# Side-chain changes in a minibinder against the RsbRD N-terminal domain

Our target is the RsbT co-antagonist protein RsbRD N-terminal domain-containing protein from Chlorobiaceae.

Target sequence: MTRAWEQIVKENRNVLLERWTSSVVAMLPGGMSHGSLVATAIAEELGVLLDAVADRSMQAAEPIMRITRILAVQDIPPSKSLSILFMLKGMIEALPVECDHPCRDRLEELTLQAFDSYMKHRETIYQIKYDEARRKMHMALRRAEA

Starting binder sequence: SDITAADIKEAKRQAVEKHGLPLDEDLDKDLTLLLITEVEDDDPDEGGELFRFWFVDKKTGKMYMLYYRN

Predicted complex (target, then binder):
Amino acid sequence: MTRAWEQIVKENRNVLLERWTSSVVAMLPGGMSHGSLVATAIAEELGVLLDAVADRSMQAAEPIMRITRILAVQDIPPSKSLSILFMLKGMIEALPVECDHPCRDRLEELTLQAFDSYMKHRETIYQIKYDEARRKMHMALRRAEA
Amino acid sequence: SDITAADIKEAKRQAVEKHGLPLDEDLDKDLTLLLITEVEDDDPDEGGELFRFWFVDKKTGKMYMLYYRN
Repeated sequence: MTRAWEQIVKENRNVLLERWTSSVVAMLPGGMSHGSLVATAIAEELGVLLDAVADRSMQAAEPIMRITRILAVQDIPPSKSLSILFMLKGMIEALPVECDHPCRDRLEELTLQAFDSYMKHRETIYQIKYDEARRKMHMALRRAEA
Repeated sequence: SDITAADIKEAKRQAVEKHGLPLDEDLDKDLTLLLITEVEDDDPDEGGELFRFWFVDKKTGKMYMLYYRN
């Protein structure tokens, strides 16, 4: 039950992945030695996600969770972070294939899943920062009492 | 001002120690760097520059934050 657009995406996997990875990596803060490690992680997870876009039997939840975690930690705003699926839509539309209604519905569905995942990561990140700030305040109060 | 590979390795070790994980379990291979940010130093007498590191444990999905001085 493979749709025509899914087959074209599979046939063009390497070109799409190269373009998509380049565009997403360009969102990252530049010029740091750890940037190559993060870029490698993004490339791996975008490959898994691209395969799940083109094949509904594959689970998209894990790569979405891991990619949105990277983006949320980078403090990339939610609108920019979620635009990675709009980037892919544009790249698919540049192929000799029609991104028809099912294609758009798939990408919209994944965008909503990415939003939920991104927001859960932002909540966790804020909780970690809050707990660290509280720990520092508690340690300072203990020193003042001693 | 530049963070080196040795700094990243030491920051991983400090994160493992801070969170009570065994240093000998080679968690270093499972702990993935997500971000380094230079942050304002509220205690300039400590020396060095202050950085905030974010890591994730790939096995559990738990994130860890560490303040590190180089």

Every structure and outcome we discuss is a computed prediction, and no binding has been measured.

## M65L

We begin on the binder's third strand, where Met65 lies against the target's Ile128, Lys129 and Glu132. Following M65L, the complex shows essentially unchanged predicted binding, so the starting design remains the current lead. Leucine keeps Ile128 and Glu132 but loses Lys129, which suggests that contact is dispensable.

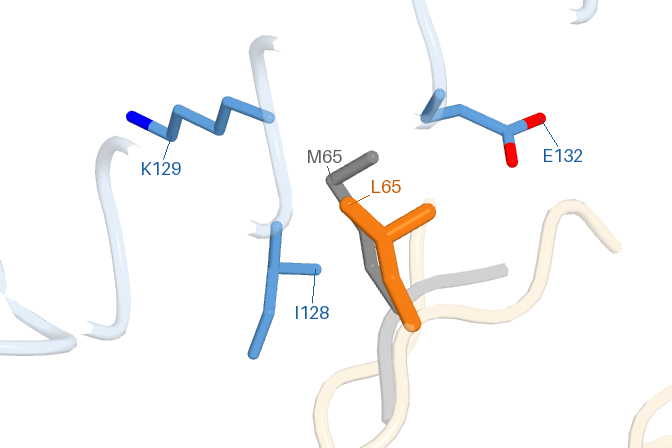
M65L, with the old side chain in gray, the new one in orange, and target Ile128, Lys129 and Glu132 in blue. Only one of the repeated predictions is pictured each time, with dashes for its possible hydrogen bonds; the text goes by what most predictions agree on, which may be fewer bonds.

## Y67D

Further along that strand, Tyr67 rests on target Glu132 and Lys136. In the Y67D variant, the modelled interaction is strengthened, and this becomes the current lead. Aspartate forms a salt bridge with Lys136, which probably outweighs having two like-charge pairs: Asp67 near Glu132, and binder Arg52 now near Lys136.

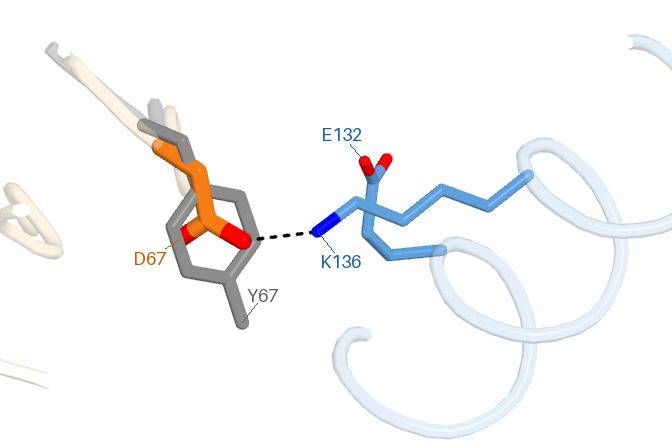
Y67D beside target Glu132 and Lys136.

## V56E

On the binder's second strand, Val56 touches target Arg69. Predicted engagement by the V56E variant persists about unchanged, so we keep valine. Glutamate holds the contact and adds a salt bridge to Arg69, but the pairing may only repay the cost of taking water away from both charges.

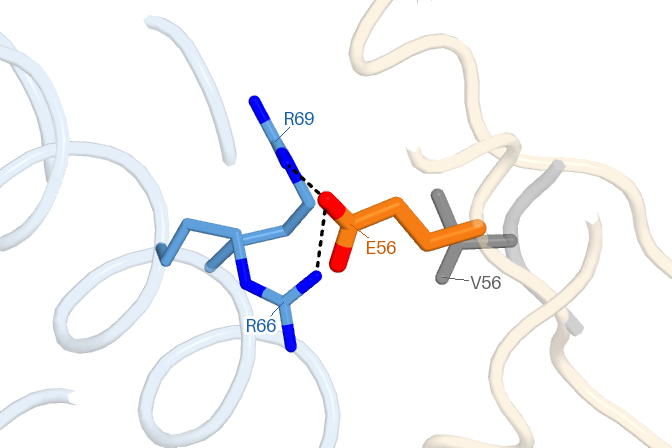
V56E with target Arg66 and Arg69.

## L34I

Now take the first strand, where binder Leu34 sits against target Arg69 and Val73 while its backbone hydrogen-bonds to Gln74. Following L34I, the complex shows impaired binding in the model, and leucine stays. Isoleucine touches target Ile70 and Val73, losing Arg69 and the hydrogen bond. Its branch next to the backbone may fit poorly against this helix.

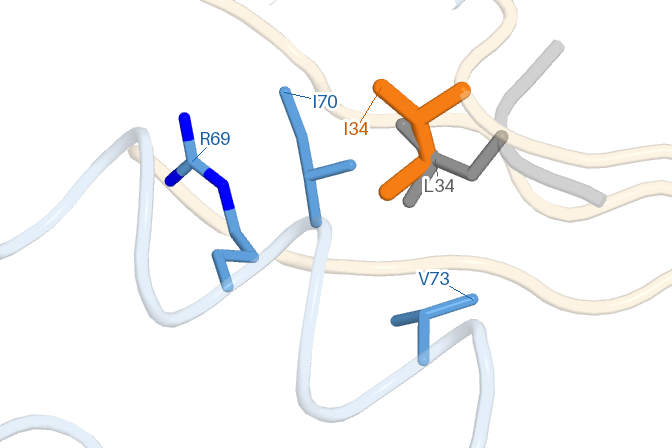
L34I among target Arg69, Ile70 and Val73.

## I36K

Nearby, binder Ile36 leans on target His34 and makes a backbone hydrogen bond to it. In the I36K variant, the computed interaction is weakened, and we drop the change. The model cannot place this binder reliably, so we can only suspect that a flexible, charged chain covers the histidine ring less well.

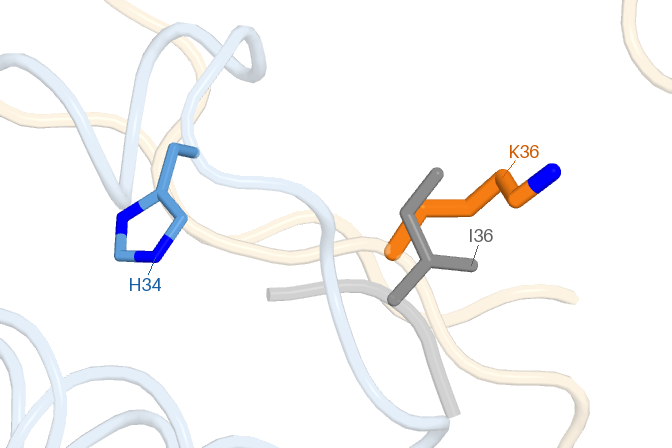
I36K next to target His34.

## M65Y

Back at binder Met65, over target Ile128, Lys129 and Glu132, we try an aromatic ring. Predicted engagement by the M65Y variant wanes sharply, and methionine stays. No dependable arrangement emerges, but a broad, rigid ring plausibly cannot fit where methionine and leucine do.

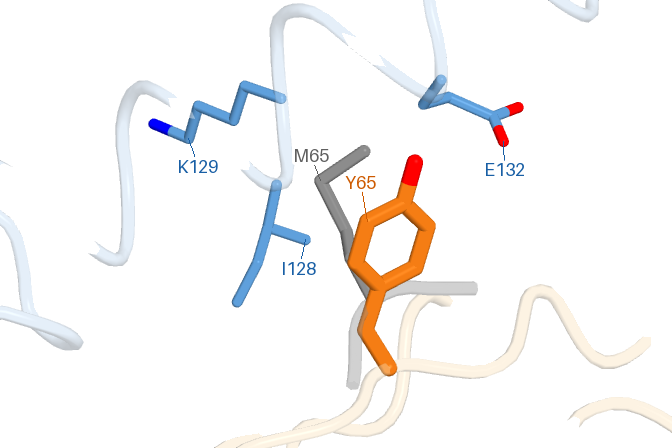
M65Y with target Ile128, Lys129 and Glu132.

## R52M

Arg52, on the binder's second strand, holds its positive charge near target Lys136, and methionine would remove that charge. Following R52M, the complex shows impaired predicted binding, so the current lead stands. Methionine only grazes target Lys129. The contacts do not explain the loss, since relieving repulsion ought to help.

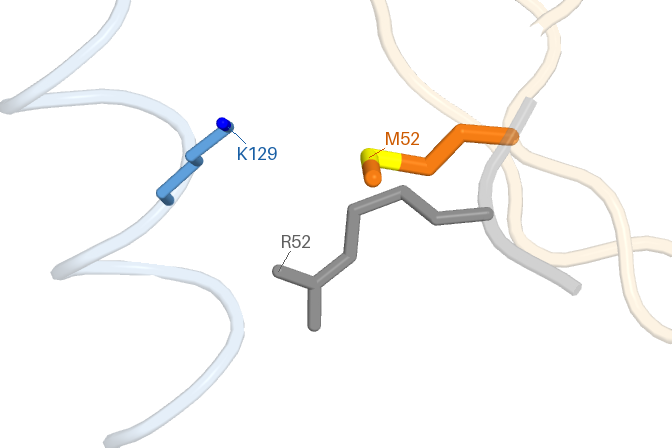
R52M near target Lys129.

## M65R

What about arginine at binder Met65, whose target neighbors are Ile128, Lys129 and the acidic Glu132? In the M65R variant, the modelled interaction is greatly weakened, and we discard it. The binder's placement becomes uncertain. Any attraction to Glu132 is probably outweighed by pressing a charge against nonpolar Ile128 and positive Lys129.

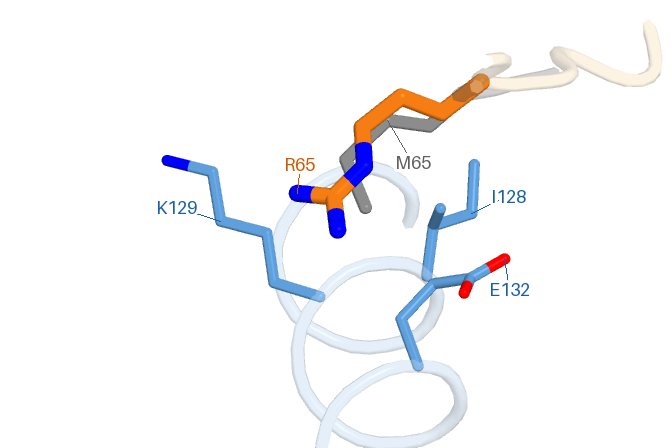
M65R alongside target Ile128, Lys129 and Glu132.

## L35K

On the first strand, binder Leu35 contacts target Val73 and Gln74. Predicted engagement by the L35K variant intensifies, so the current lead now carries L35K/Y67D. Lysine keeps both contacts, hydrogen-bonds to the Val73 backbone and forms a salt bridge with target Asp75. Its hydrocarbon stem seems to do leucine's job while its tip adds polar partners.

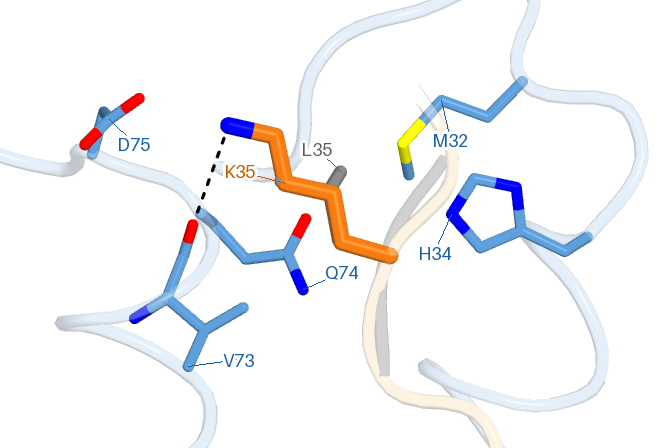
L35K with target His34, Val73, Gln74 and Asp75.

## L34M

Next door, binder Leu34 still meets target Arg69 and Val73, with its backbone bonded to Gln74. Following L34M, the complex shows much the same computed binding, and we keep leucine.

Methionine shifts onto target Ile70, and its backbone bonds to target His34 as well as Gln74. Binder Ile36 loses its own bond to His34, while binder Lys35 switches from the Val73 backbone to that of Gln74. These trades appear to cancel.

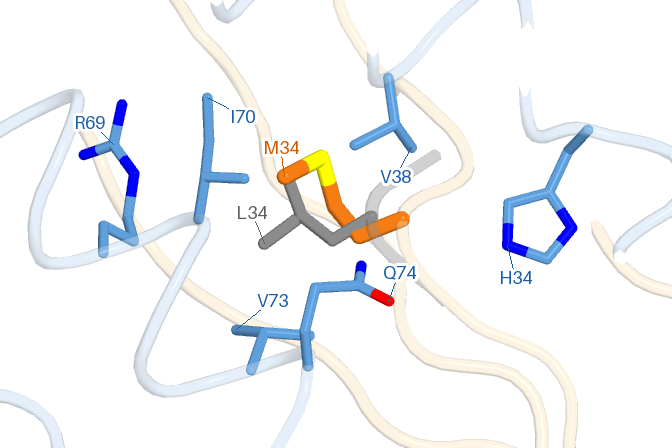
L34M amid target His34, Arg69, Ile70, Val73 and Gln74.

## L34H

Suppose that same leucine, beside target Arg69, Val73 and Gln74, becomes histidine. Modelled engagement by the L34H variant falls steeply, and the current lead holds. We have no trustworthy geometry to inspect, but a stiff, polar ring is probably a poor partner for the nonpolar surface around Val73.

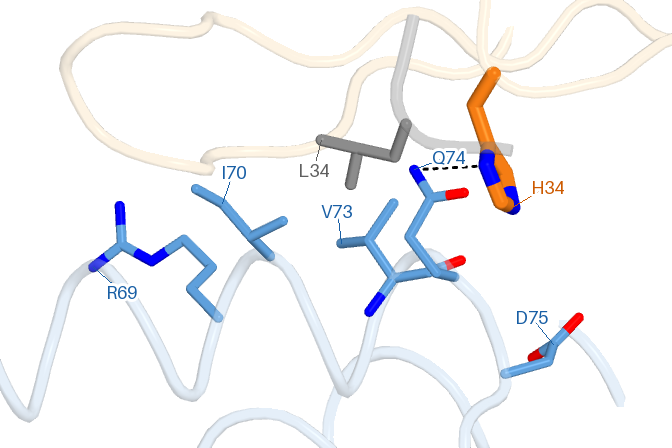
L34H with target Arg69, Ile70, Val73 and Gln74.

## L34A/I36L

Here we change two binder residues together: Leu34, against target Arg69 and Val73, and Ile36, against target His34. Following L34A/I36L, the complex shows roughly unchanged predicted binding, and neither change is kept.

Alanine retains only the backbone bond to target Gln74, Leu36 just brushes target Ser33 and His34, and binder Lys35 loses its bond to Val73. The contacts do not explain this tolerance. Bulk at binder position 34 may be optional, although we cannot separate the two changes.

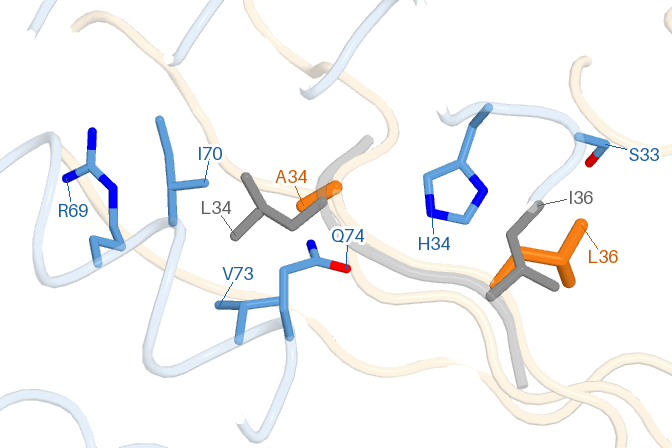
L34A/I36L with target Ser33, His34, Arg69, Val73 and Gln74.

## R52W

We return to binder Arg52, near target Lys136, with a large aromatic side chain. In the R52W variant, the predicted interaction is weakened, so arginine stays. Tryptophan makes only glancing contact with target Lys129 and Lys136, and binder Met65 comes away from target Ile128 and Lys129. The ring may disturb its neighbor while offering little itself.

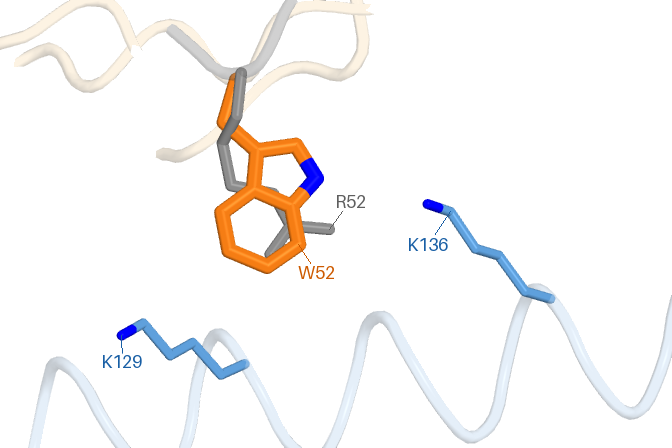
R52W beside target Lys129 and Lys136.

## W54I

Also on the second strand, binder Trp54 spans target Val73, Ile125, Ile128 and Lys129. Computed engagement by the W54I variant wanes, and we keep tryptophan. Isoleucine reaches only Val73. Being hydrophobic is apparently not enough here, because it takes a broad side chain to bridge these target helices.

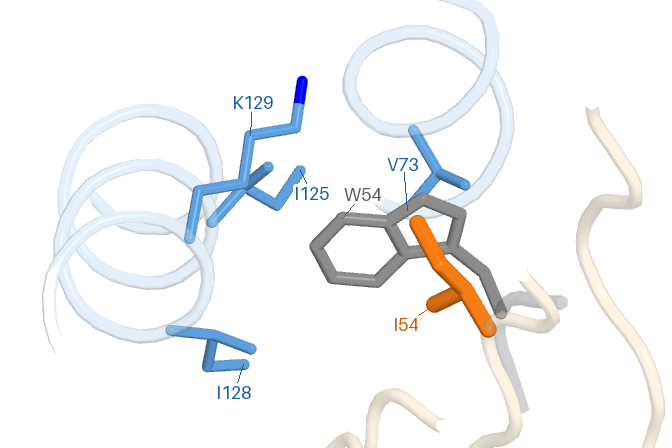
W54I among target Val73, Ile125, Ile128 and Lys129.

## I36S/M63R

This design alters binder Ile36, on target His34, and the third strand's Met63, which nestles against target Arg69, Thr124 and Ile125. Following I36S/M63R, the complex shows severely impaired predicted binding, and both changes are dropped.

The model settles on no reliable placement. Serine may leave His34 uncovered, and arginine may be repelled by Arg69, but we cannot assign the loss to either alone.

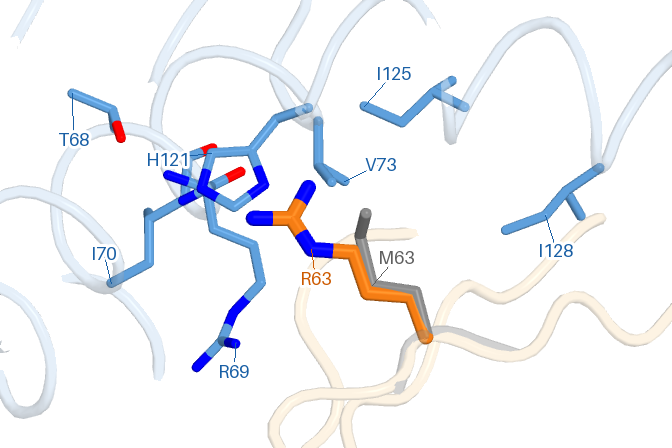
M63R, laid onto the earlier design's pose, with target Arg69, His121, Ile125 and Ile128.

## T32Q

Thr32, on the binder's first strand, has no consistent contact with the target. In the T32Q variant, the modelled interaction is strengthened, and the change joins the current lead. Glutamine lightly touches target Ala41, Arg69 and Ile70. Its longer reach may extend the interface, though such faint contacts are a thin explanation.

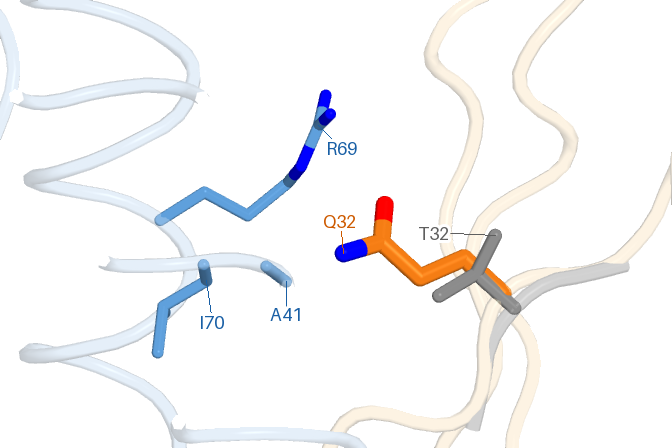
T32Q near target Ala41, Arg69 and Ile70.

## L34V

Now we shorten binder Leu34, still against target Arg69 and Val73 and bonded to Gln74, to valine. Predicted engagement by the L34V variant wanes, so leucine remains. Valine keeps Val73 and the backbone bond but loses Arg69. Elsewhere, binder Gly61 gains a backbone bond to Arg69 and binder Met63 reaches target His121, without making up the difference.

Notice that valine and isoleucine both branch next to the backbone. Methionine is tolerated, as is alanine in a paired change, so that branching is a likelier problem than size.

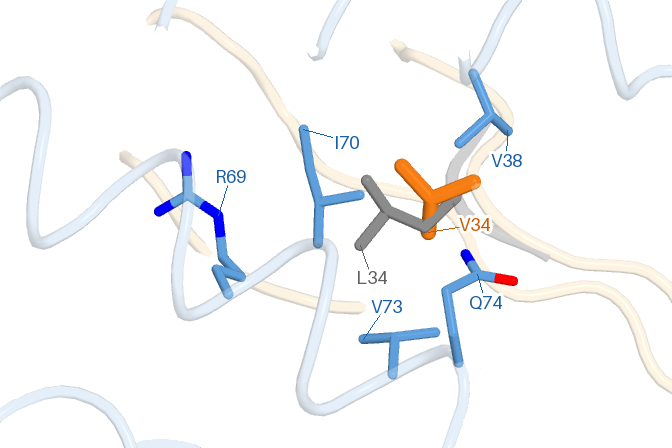
L34V with target Arg69, Ile70, Val73 and Gln74.

## K35N/R52E

Binder Lys35 touches target Val73 and Gln74, bonds to the Val73 backbone and pairs with Asp75, while binder Arg52 sits near target Lys136. Following K35N/R52E, the complex shows improved predicted binding, and we carry both changes forward.

Asparagine gives up the salt bridge, keeps the other contacts and adds a hydrogen bond to Gln74. Glutamate just skims target Lys129. Binder Ile3 gains a backbone bond to target Ser33, and binder Met65 loses Lys129. The added hydrogen bonds could help, as could a negative charge near two lysines, but neither change is tested alone.

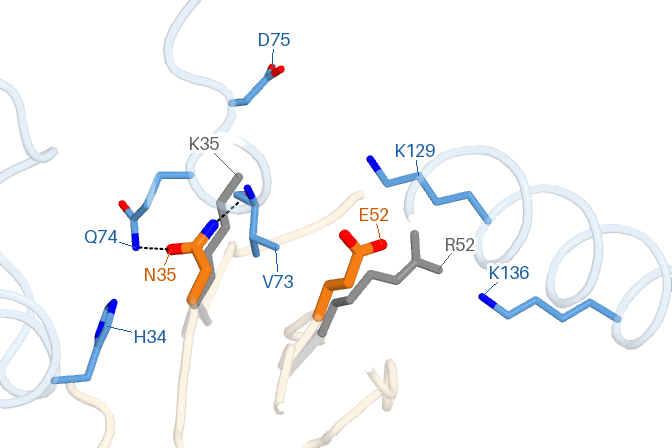
K35N/R52E with target Val73, Gln74, Asp75, Lys129 and Lys136.

## What this target wants from a binder

The best design of the series carries T32Q/L35N/R52E/Y67D, and its predicted binding is far better than that of the start.

Final sequence: SDITAADIKEAKRQAVEKHGLPLDEDLDKDLQLLNITEVEDDDPDEGGELFEFWFVDKKTGKMYMLDYRN

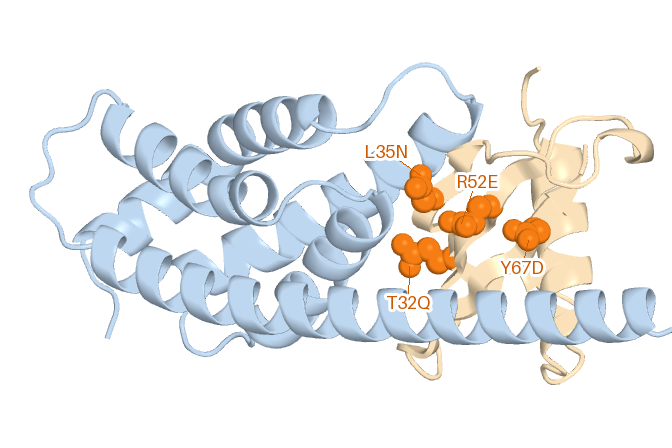
The whole final complex, with the target in pale blue, the binder in pale orange, and side chains that differ from the start as orange spheres.

The predictions favor a hydrophobic center on the binder's sheet. Trp54 supplies the breadth to join target Val73 to the Ile125 and Ile128 patch, supported by binder Val56 and Met63. Position 65 suits methionine or leucine. On the first strand, position 34 suits leucine or methionine, with its backbone bonded to target Gln74, and a nonpolar residue at 36 covers target His34.

Around that center, the predictions favor polar binder residues: glutamine at 32, a donor at 35 that can hydrogen-bond to the target's Val73 backbone, and aspartate at 67 facing target Lys136. Glutamate at 52 is favored at least in company with Asn35, and binder Lys18 pairs with target Glu132 in both the starting and final designs.

They disfavor isoleucine, valine or histidine at binder position 34, lysine at 36, methionine or tryptophan at 52, shrinking Trp54 to isoleucine, tyrosine or arginine at 65, and the I36S/M63R pair. And as V56E reminds us, an extra salt bridge does not by itself guarantee better predicted binding.